# Mutating a minibinder against IalB

The target is an invasion associated locus B (IalB) protein from Xanthobacteraceae, possibly a single domain of it. The site is a surface of strands and neighboring loops that mixes aromatic, polar and acidic side chains.

Target sequence: MIGRTAIALSVMFLASTGAMAAKPTAMGEYKDWSAWRFNVDGKPQCYTISTPTSAKPERLTHGDVTFFVTALPDTAQRTEVSFQTGYNFASGSQVVASIGDDKFVMMTEGSSAWLRRAEREPAFLEALRGGSEMNISATSARGNDTSYVFSLNGVTAATNRILSGCR

Starting binder, a helical chain of 79 residues: MKSKKEKILEELEEVIEIAVEVLKVKNTENGKRLLRWAILLTTRVVLMGDDDEISEEDREFVLETREMLIEILRKEGNS

Co-folded model of the target and the binder:
């Protein structure tokens, strides 16, 4: 005899959507800077980015050139800067970021640069917030000297957003 | 038929997942830096046009980082 009242206790657990575990989402646009959130392992990573208003020499293909400020809310640094390009930096070369009279030396590996001395991260953040533009000079693995101008218009609002929104 | 952008985003998602697992068993500053690099590169890829391609250098980064993280996880997952 057939059990017609059998409740299908087979509760299908639709828990497997792991392919969407890590995806950046926009938090806002702040003039020349955009803020982003990326959930990793159940915790938010928040950062703001900008691209250059000028890239020299103009004849070269620079690829994606992007400056990042990542929120580190539970640290003395408060933030971490990073500079990435569409080419590898010359081995052992340094990147120099200038904001007004302030200069910051960045170490390189591959196509990425980060601040040489982490204790200077708070000073870099204050320079970003106090400046109008940032000039970055670099050397490519092919031996080309490259330079970039970034607008700092909106970076204060963007960094406020990532520091307050990533707790 | 996945676009080039979709393919690299899937590869980066895998790198990020592996990096997270590595950090659970071996929490190092280098591992944290690689995770941040992968997140930032993912954001760059999201922002590029659908017909754009990542550089050969960035593709090498993705492949090498994936292999390195898998090896670390295999070795250190038992330690």
């Amino acid at each position: 005899m057939i059990g017609r009242t059998a409740i299908a206790l087979s509760v299908m657990f639709l828990a497997s959507t792991g392919a969407m575990a890590a995806k950046p989402t926009a938090m806002g646009e702040y003039k020349d800077w955009s803020a982003w959130r990326f959930n990793v392992d159940g915790k938010p990573q928040c950062y703001t980015i900008s691209t250059p208003t000028s890239a020299k020499p103009e004849r070269l293909t620079h690829g994606d050139v992007t400056f990042f400020v990542t929120a580190l809310p539970d640290t003395a640094q408060r933030t971490e800067v990073s500079f990435q390009t569409g080419y590898n930096f010359a081995s052992g070369s340094q990147v120099v970021a200038s904001i007004g009279d302030d200069k910051f030396v960045m170490m390189t590996e591959g196509s990425s640069a980060w601040l040489r001395r982490a204790e200077r991260e708070p000073a870099f953040l204050e320079a970003l917030r106090g400046g109008s533009e940032m000039n970055i000079s670099a050397t490519s693995a092919r031996g080309n000297d490259t330079s970039y101008v970034f607008s700092l218009n909106g970076v204060t609002a963007a960094t406020n957003r990532i520091l307050s929104g990533c707790r | 038929m996945k676009s080039k952008k979709e393919k690299i985003l899937e590869e980066l998602e895998e790198v990020i997942e592996i990096a997270v697992e590595v950090l659970k068993v071996k929490n190092t500053e280098n591992g944290k830096r690689l995770l941040r690099w992968a997140i930032l590169l993912t954001t760059r890829v999201v922002l590029m046009g659908d017909d754009d391609e990542i550089s050969e250098e960035d593709r090498e980064f993705v492949l090498e980082t994936r292999e390195m993280l898998i090896e670390i996880l295999r070795k250190e997952g038992n330690s």

Every structure and binding outcome here comes from prediction, not measurement.

The binder's second helix lies across the strands, flanked by its first and third helices. Mutations always refer to the binder, and each variant is built on and compared with the running best, initially the starting design.

## Glu13Arg + Lys24Asn + Leu47Phe

In helix 1, Glu13 grazes the target and Lys24 forms a salt bridge with target Asp41. In helix 2, Leu47 rests on target Trp36. Were the binder to take on these mutations, the predicted result would be a large loss of binding. No reliable pose emerges, so the missing salt bridge is only one possible cause.

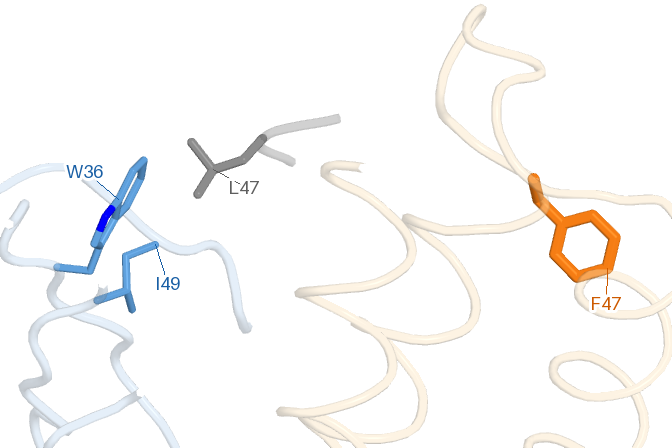
Leu47Phe overlaid on the earlier pose, with the old side chain gray, the new one orange, and target Trp36 and Ile49 blue. Here and below, any dashes link polar atoms that lie close in one sampled model; the description keeps to bonds found in a majority of the models.

## Trp37Glu + Leu40His + Arg59Val

On helix 2, Trp37 brushes target Gln84 and Ser112, while Leu40 lies against target Tyr47 and Phe68. Arg59, in helix 3, has no lasting contact. Set against the running best, this variant is a stronger predicted binder, and it is carried forward.

His40 keeps the aromatic contacts and adds a hydrogen bond to target Thr70, while Glu37 hydrogen-bonds to target Ser112 and Gln84. Either could help by pairing with the site's polar groups.

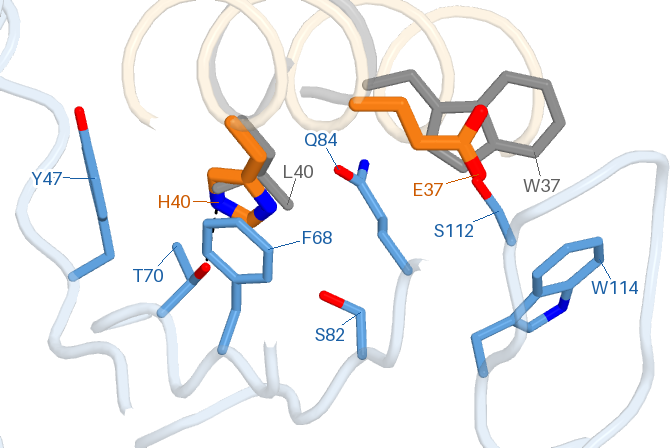
Leu40His and Trp37Glu with target Tyr47, Phe68, Thr70, Gln84 and Ser112.

## Glu13Ile + Arg33Tyr + Glu37Asn + Leu41Ser

Arg33, in helix 2, leans on target Trp114, and Glu37 bonds to target Ser112 and Gln84. Glu13 and Leu41 make only glancing contact. These mutations are expected to weaken the complex greatly. Tyr33 still meets target Trp114 and Asn37 still bonds to target Ser112, but binder Arg44 loses its hydrogen bond to the backbone of target Asp64. No single cause can be isolated.

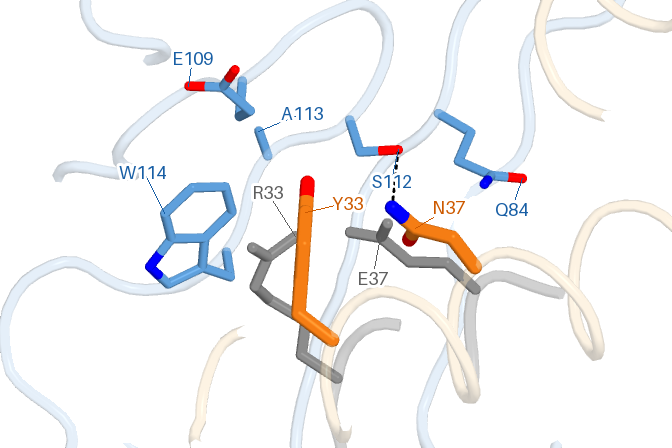
Glu37Asn and Arg33Tyr with target Glu109, Ser112 and Trp114.

## Leu9Met + Arg33Met + Glu37Tyr + Arg44Lys

Arg33 and Glu37 change again, with the noncontacting Leu9. So does Arg44 in helix 2, which pairs with target Asp64, bonds to target Gln84 and touches target Thr66 and Phe68. The binder bearing these mutations is predicted to stick far worse than the running best. Its placement is uncertain, but lysine may be unable to reproduce the hydrogen bonds of arginine's broad guanidinium group.

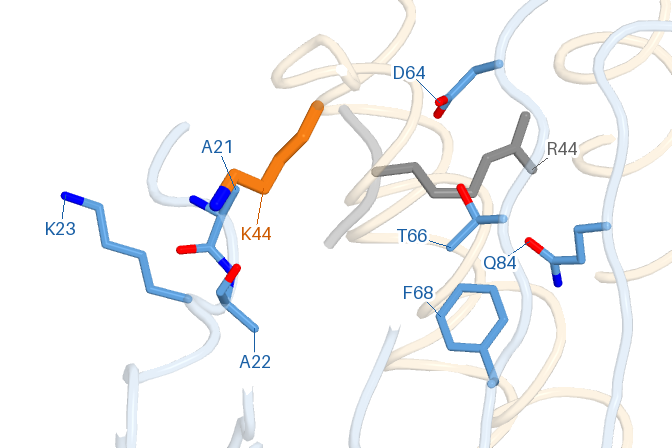
Arg44Lys overlaid on the earlier pose, with target Asp64, Thr66, Phe68 and Gln84.

## Asn30Arg

Asn30, early in helix 2, has no steady partner on the target. With arginine there, the computed result is an improvement in binding, and the variant becomes the running best. Arg30 forms a salt bridge with target Glu109, suggesting that a longer, positive side chain reaches an acid that asparagine could not use.

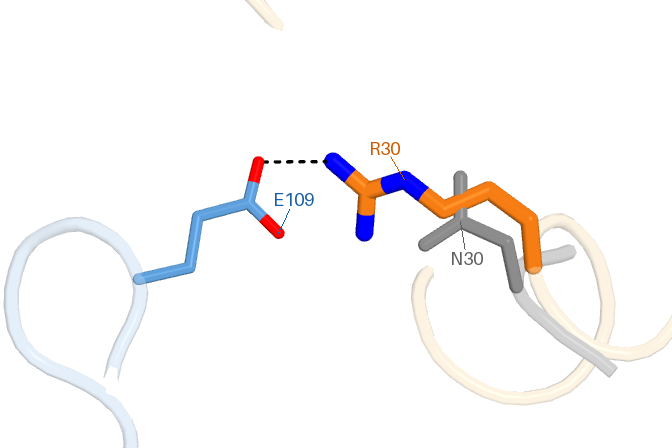
Asn30Arg with target Glu109.

## Thr42Tyr

Thr42, in helix 2, sits against target Phe38. The tyrosine variant, set against the running best, is modelled as an equivalent binder and is not kept. The ring also reaches target Pro24, but more contact need not mean better binding.

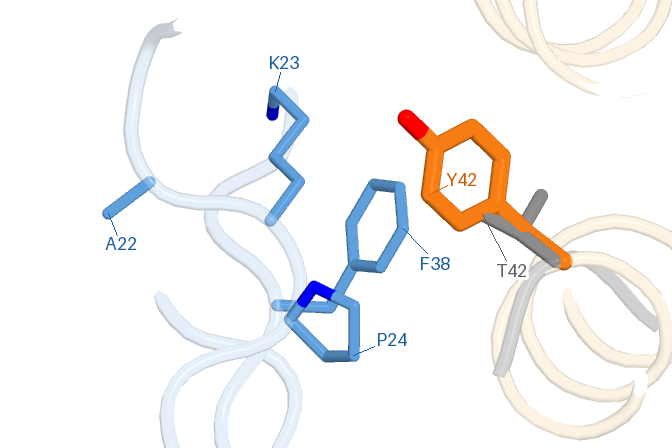
Thr42Tyr with target Pro24 and Phe38.

## Arg33Gly

In the running best, Arg33 pairs with target Glu80 and lies on target Trp114. Glycine is expected to weaken the complex sharply. Both contacts vanish, as does that of binder Glu37 with target Trp114. The lost charge and packing probably matter, and flexible glycine may also loosen the helix.

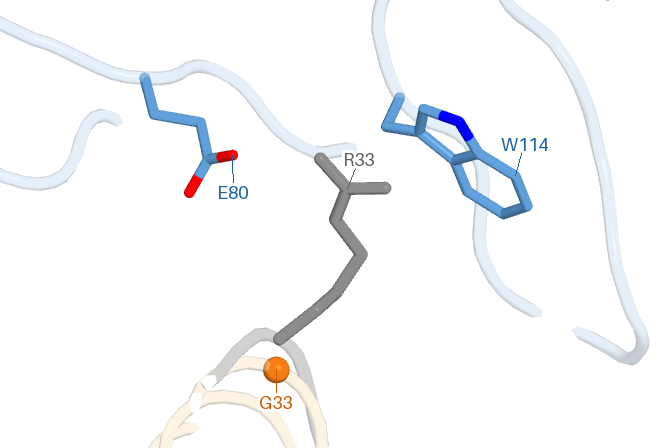
Arg33Gly with target Glu80 and Trp114.

## Glu37Val

Glu37 now bonds to target Ser112 and touches target Trp114. The binder bearing valine is predicted to stick about as well as the running best, which stays. Val37 keeps the packing without the hydrogen bond, so that bond appears dispensable, though new contacts from binder Phe61 and Met68 may compensate.

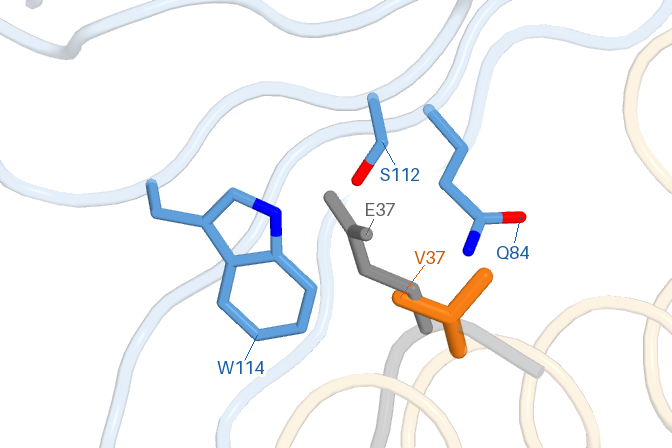
Glu37Val with target Gln84, Ser112 and Trp114.

## Lys26Arg + Glu37Trp + Thr42Tyr

Lys26 is a loop residue without stable contacts. Glu37 meets target Ser112 and Trp114, and Thr42 meets target Phe38. Were the binder to adopt all three mutations, predicted binding would be essentially unchanged, so they are set aside. Trp37 spreads over target Gln84 and Glu109 through Ser112, and Tyr42 adds target Lys23 and Pro24, to no evident benefit.

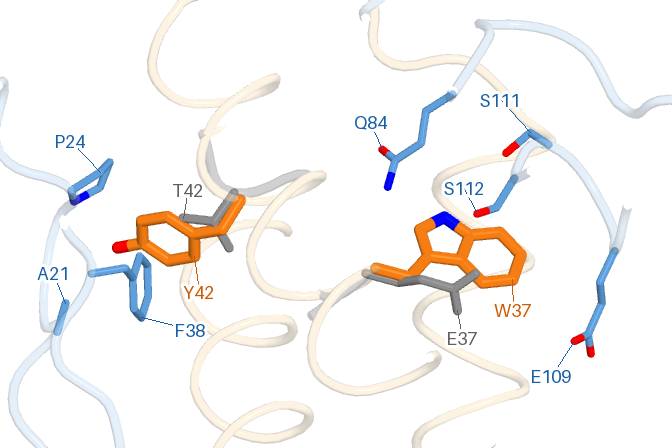
Glu37Trp and Thr42Tyr with target Pro24, Phe38, Gln84, Glu109 and Ser112.

## His40Tyr + Thr42Leu + Thr43Arg

Midway along helix 2, His40 bonds to target Thr70, Thr42 touches target Phe38, and Thr43 bonds to target Tyr47. Against the running best, this variant is a much weaker predicted binder.

Tyr40 bonds to target Glu80 and Arg43 to target Gln45 and Thr70, but the binder shifts and its Arg30 loses the salt bridge. The larger side chains may not fit where the helix lies close to the strands.

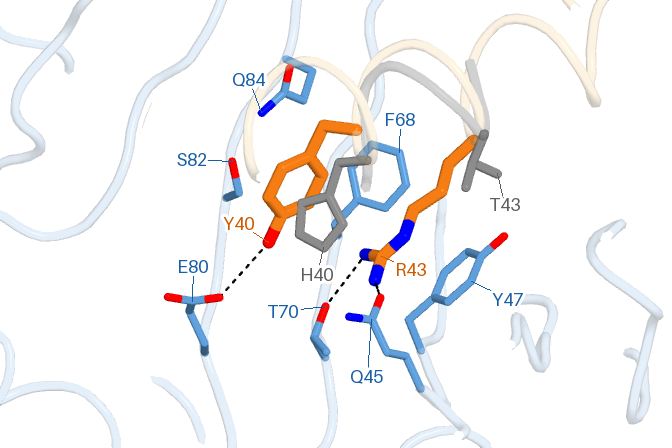
His40Tyr and Thr43Arg with target Gln45, Tyr47, Phe68, Thr70 and Glu80.

## His40Leu

His40 touches target Tyr47 and Phe68 while bonding to target Thr70. Restoring leucine is expected to weaken the complex. Leu40 meets the same rings but cannot make the hydrogen bond, which suggests that histidine's polar ring contributed to the earlier predicted gain.

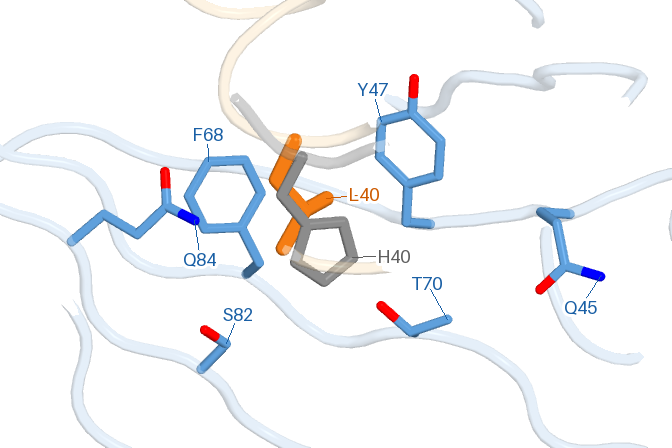
His40Leu with target Tyr47, Phe68 and Thr70.

## Arg33Leu + Ile39Trp + Leu41Asn + Arg44Tyr

Arg33 and Arg44 pair with target acids, Ile39 nestles among target Phe38, Val40, Gln45 and Tyr47, and Leu41 skims target Gln84. With these mutations, the binder is predicted to stick far worse than the running best. There is no trustworthy pose to inspect, though lost salt bridges and crowding by tryptophan are plausible causes.

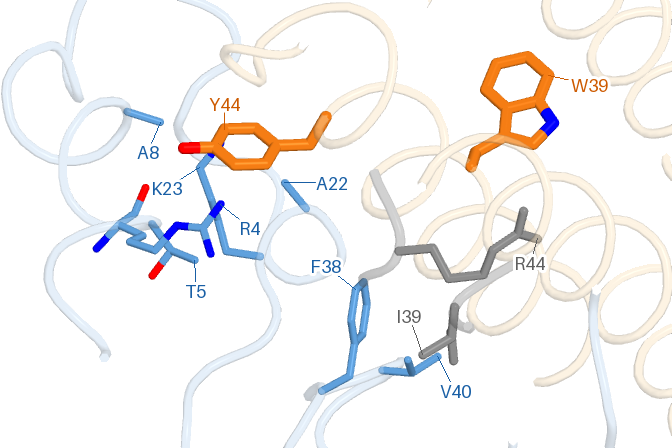
Arg44Tyr and Ile39Trp overlaid on the earlier pose, with target Lys23, Phe38 and Val40.

## Ile39Gly + Leu47Tyr + Met48Trp

Ile39 covers the patch around target Phe38, Leu47 touches target Trp36, and loop residue Met48 touches target Asp64. Making these mutations would bring a large computed loss of binding. Tyr47 and Trp48 of the binder both reach target Trp36, but Gly39 offers only a backbone hydrogen bond to target Tyr47. Losing isoleucine's hydrophobic packing is a likely contributor, though it is not tested alone.

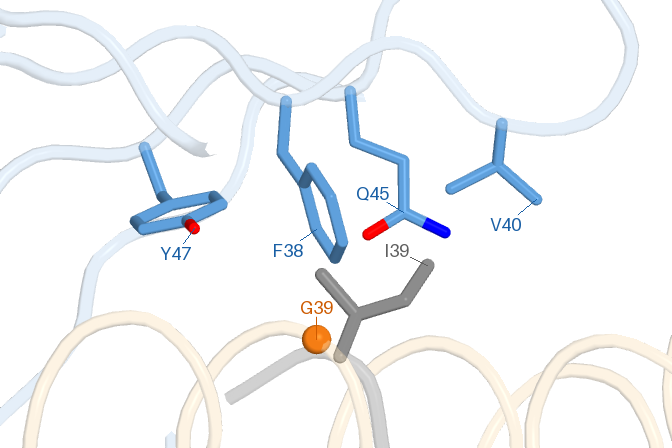
Ile39Gly with target Phe38, Val40, Gln45 and Tyr47.

## Arg44Asn + Val46Ile + Leu47Ile + Glu57Asp

Arg44 engages target Asp64 and Gln84, Val46 target Pro24, Leu47 target Trp36, and Glu57 target Tyr87 and Asn88. This variant is modelled as a far weaker binder than the running best and cannot be placed with confidence. Arg44Asn, the least conservative change, is the natural suspect, but the others may share responsibility.

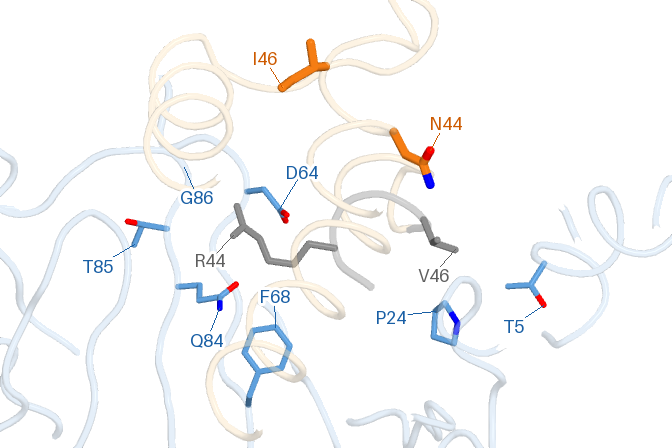
Arg44Asn and Val46Ile overlaid on the earlier pose, with target Pro24, Asp64, Phe68 and Gln84.

## Val20Lys + Glu37Trp + His40Leu + Ser55Asp

Val20 touches target Asp41, while Glu37, His40 and loop residue Ser55 bond to target Ser112, Thr70 and Gly86, respectively. These mutations are expected to leave the complex about as stable, and they are not retained.

The pose shifts and Asp55 disengages. Lys20 replaces binder Lys24 as the partner of target Asp41, and Trp37 meets target Glu109 and Ser112. These contacts may offset the cost of leucine at position 40.

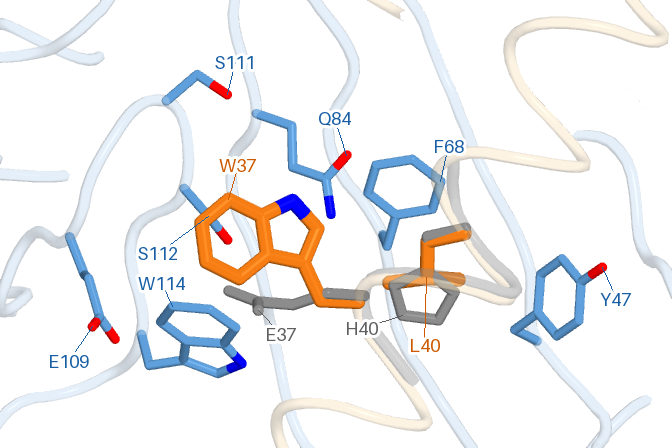
His40Leu and Glu37Trp with target Tyr47, Phe68, Glu109 and Ser112.

## Lys7Met + Glu37Trp + Thr42Tyr + Gly77Leu

Lys7 in helix 1 and Gly77 in helix 3 lack steady target contacts. Glu37 meets target Ser112 and Trp114, and Thr42 meets target Phe38. The binder bearing these mutations is predicted to stick better than the running best, and replaces it.

Trp37 covers target Gln84, Glu109, Ser111 and Ser112, Tyr42 spans target Lys23, Pro24 and Phe38, and binder Phe61 settles onto nearby target loops. Yet the same aromatic pair brought no gain alongside Lys26Arg, and neither Met7 nor Leu77 engages the target. Contacts do not readily explain the difference, though replacing glycine might steady helix 3.

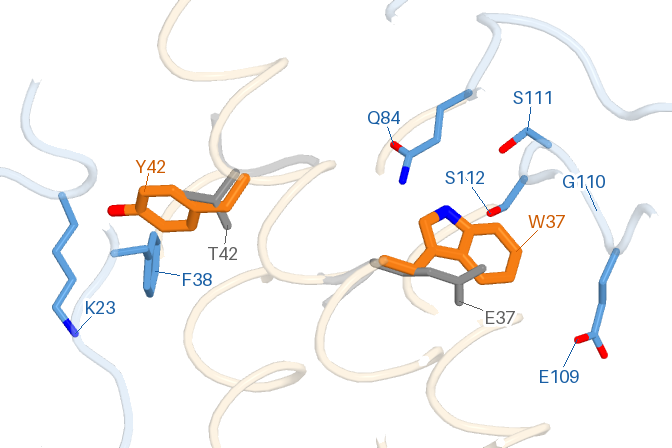
Glu37Trp and Thr42Tyr with target Lys23, Phe38, Gln84, Glu109 and Ser112.

## The resulting design

That variant is the overall best, with far better predicted binding than the start. It carries Lys7Met + Asn30Arg + Leu40His + Thr42Tyr + Arg59Val + Gly77Leu, and position 37 has returned to its original tryptophan.

Final sequence: MKSKKEMILEELEEVIEIAVEVLKVKNTERGKRLLRWAIHLYTRVVLMGDDDEISEEDVEFVLETREMLIEILRKELNS

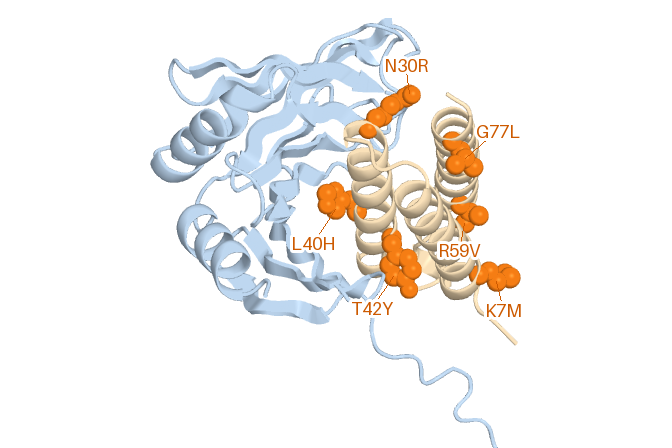
The final complex, with the target pale blue, the binder pale orange and side chains that differ from the start as orange spheres.

## What this target wants

The predictions favor a binder whose second helix presents arginines to the target's acids: Arg30 to Glu109, Arg36 to Glu80 and Arg44 to Asp64, with Arg33 lying on target Trp114. At binder position 40 they prefer histidine, which combines aromatic packing with a hydrogen bond to target Thr70. Single mutations support positions 30, 33 and 40. The case for Arg44 rests on combined mutations, and that for Arg36 on contacts alone.

The favored designs also keep hydrophobic Ile39 and Leu47 and compact Thr43 against the target's aromatic strands. Binder positions 37 and 42 are more permissive, accepting large rings that do not by themselves ensure a gain. The predictions argue against removing the interface arginines, putting glycine on the contact face of helix 2, or enlarging positions 40 and 43 together.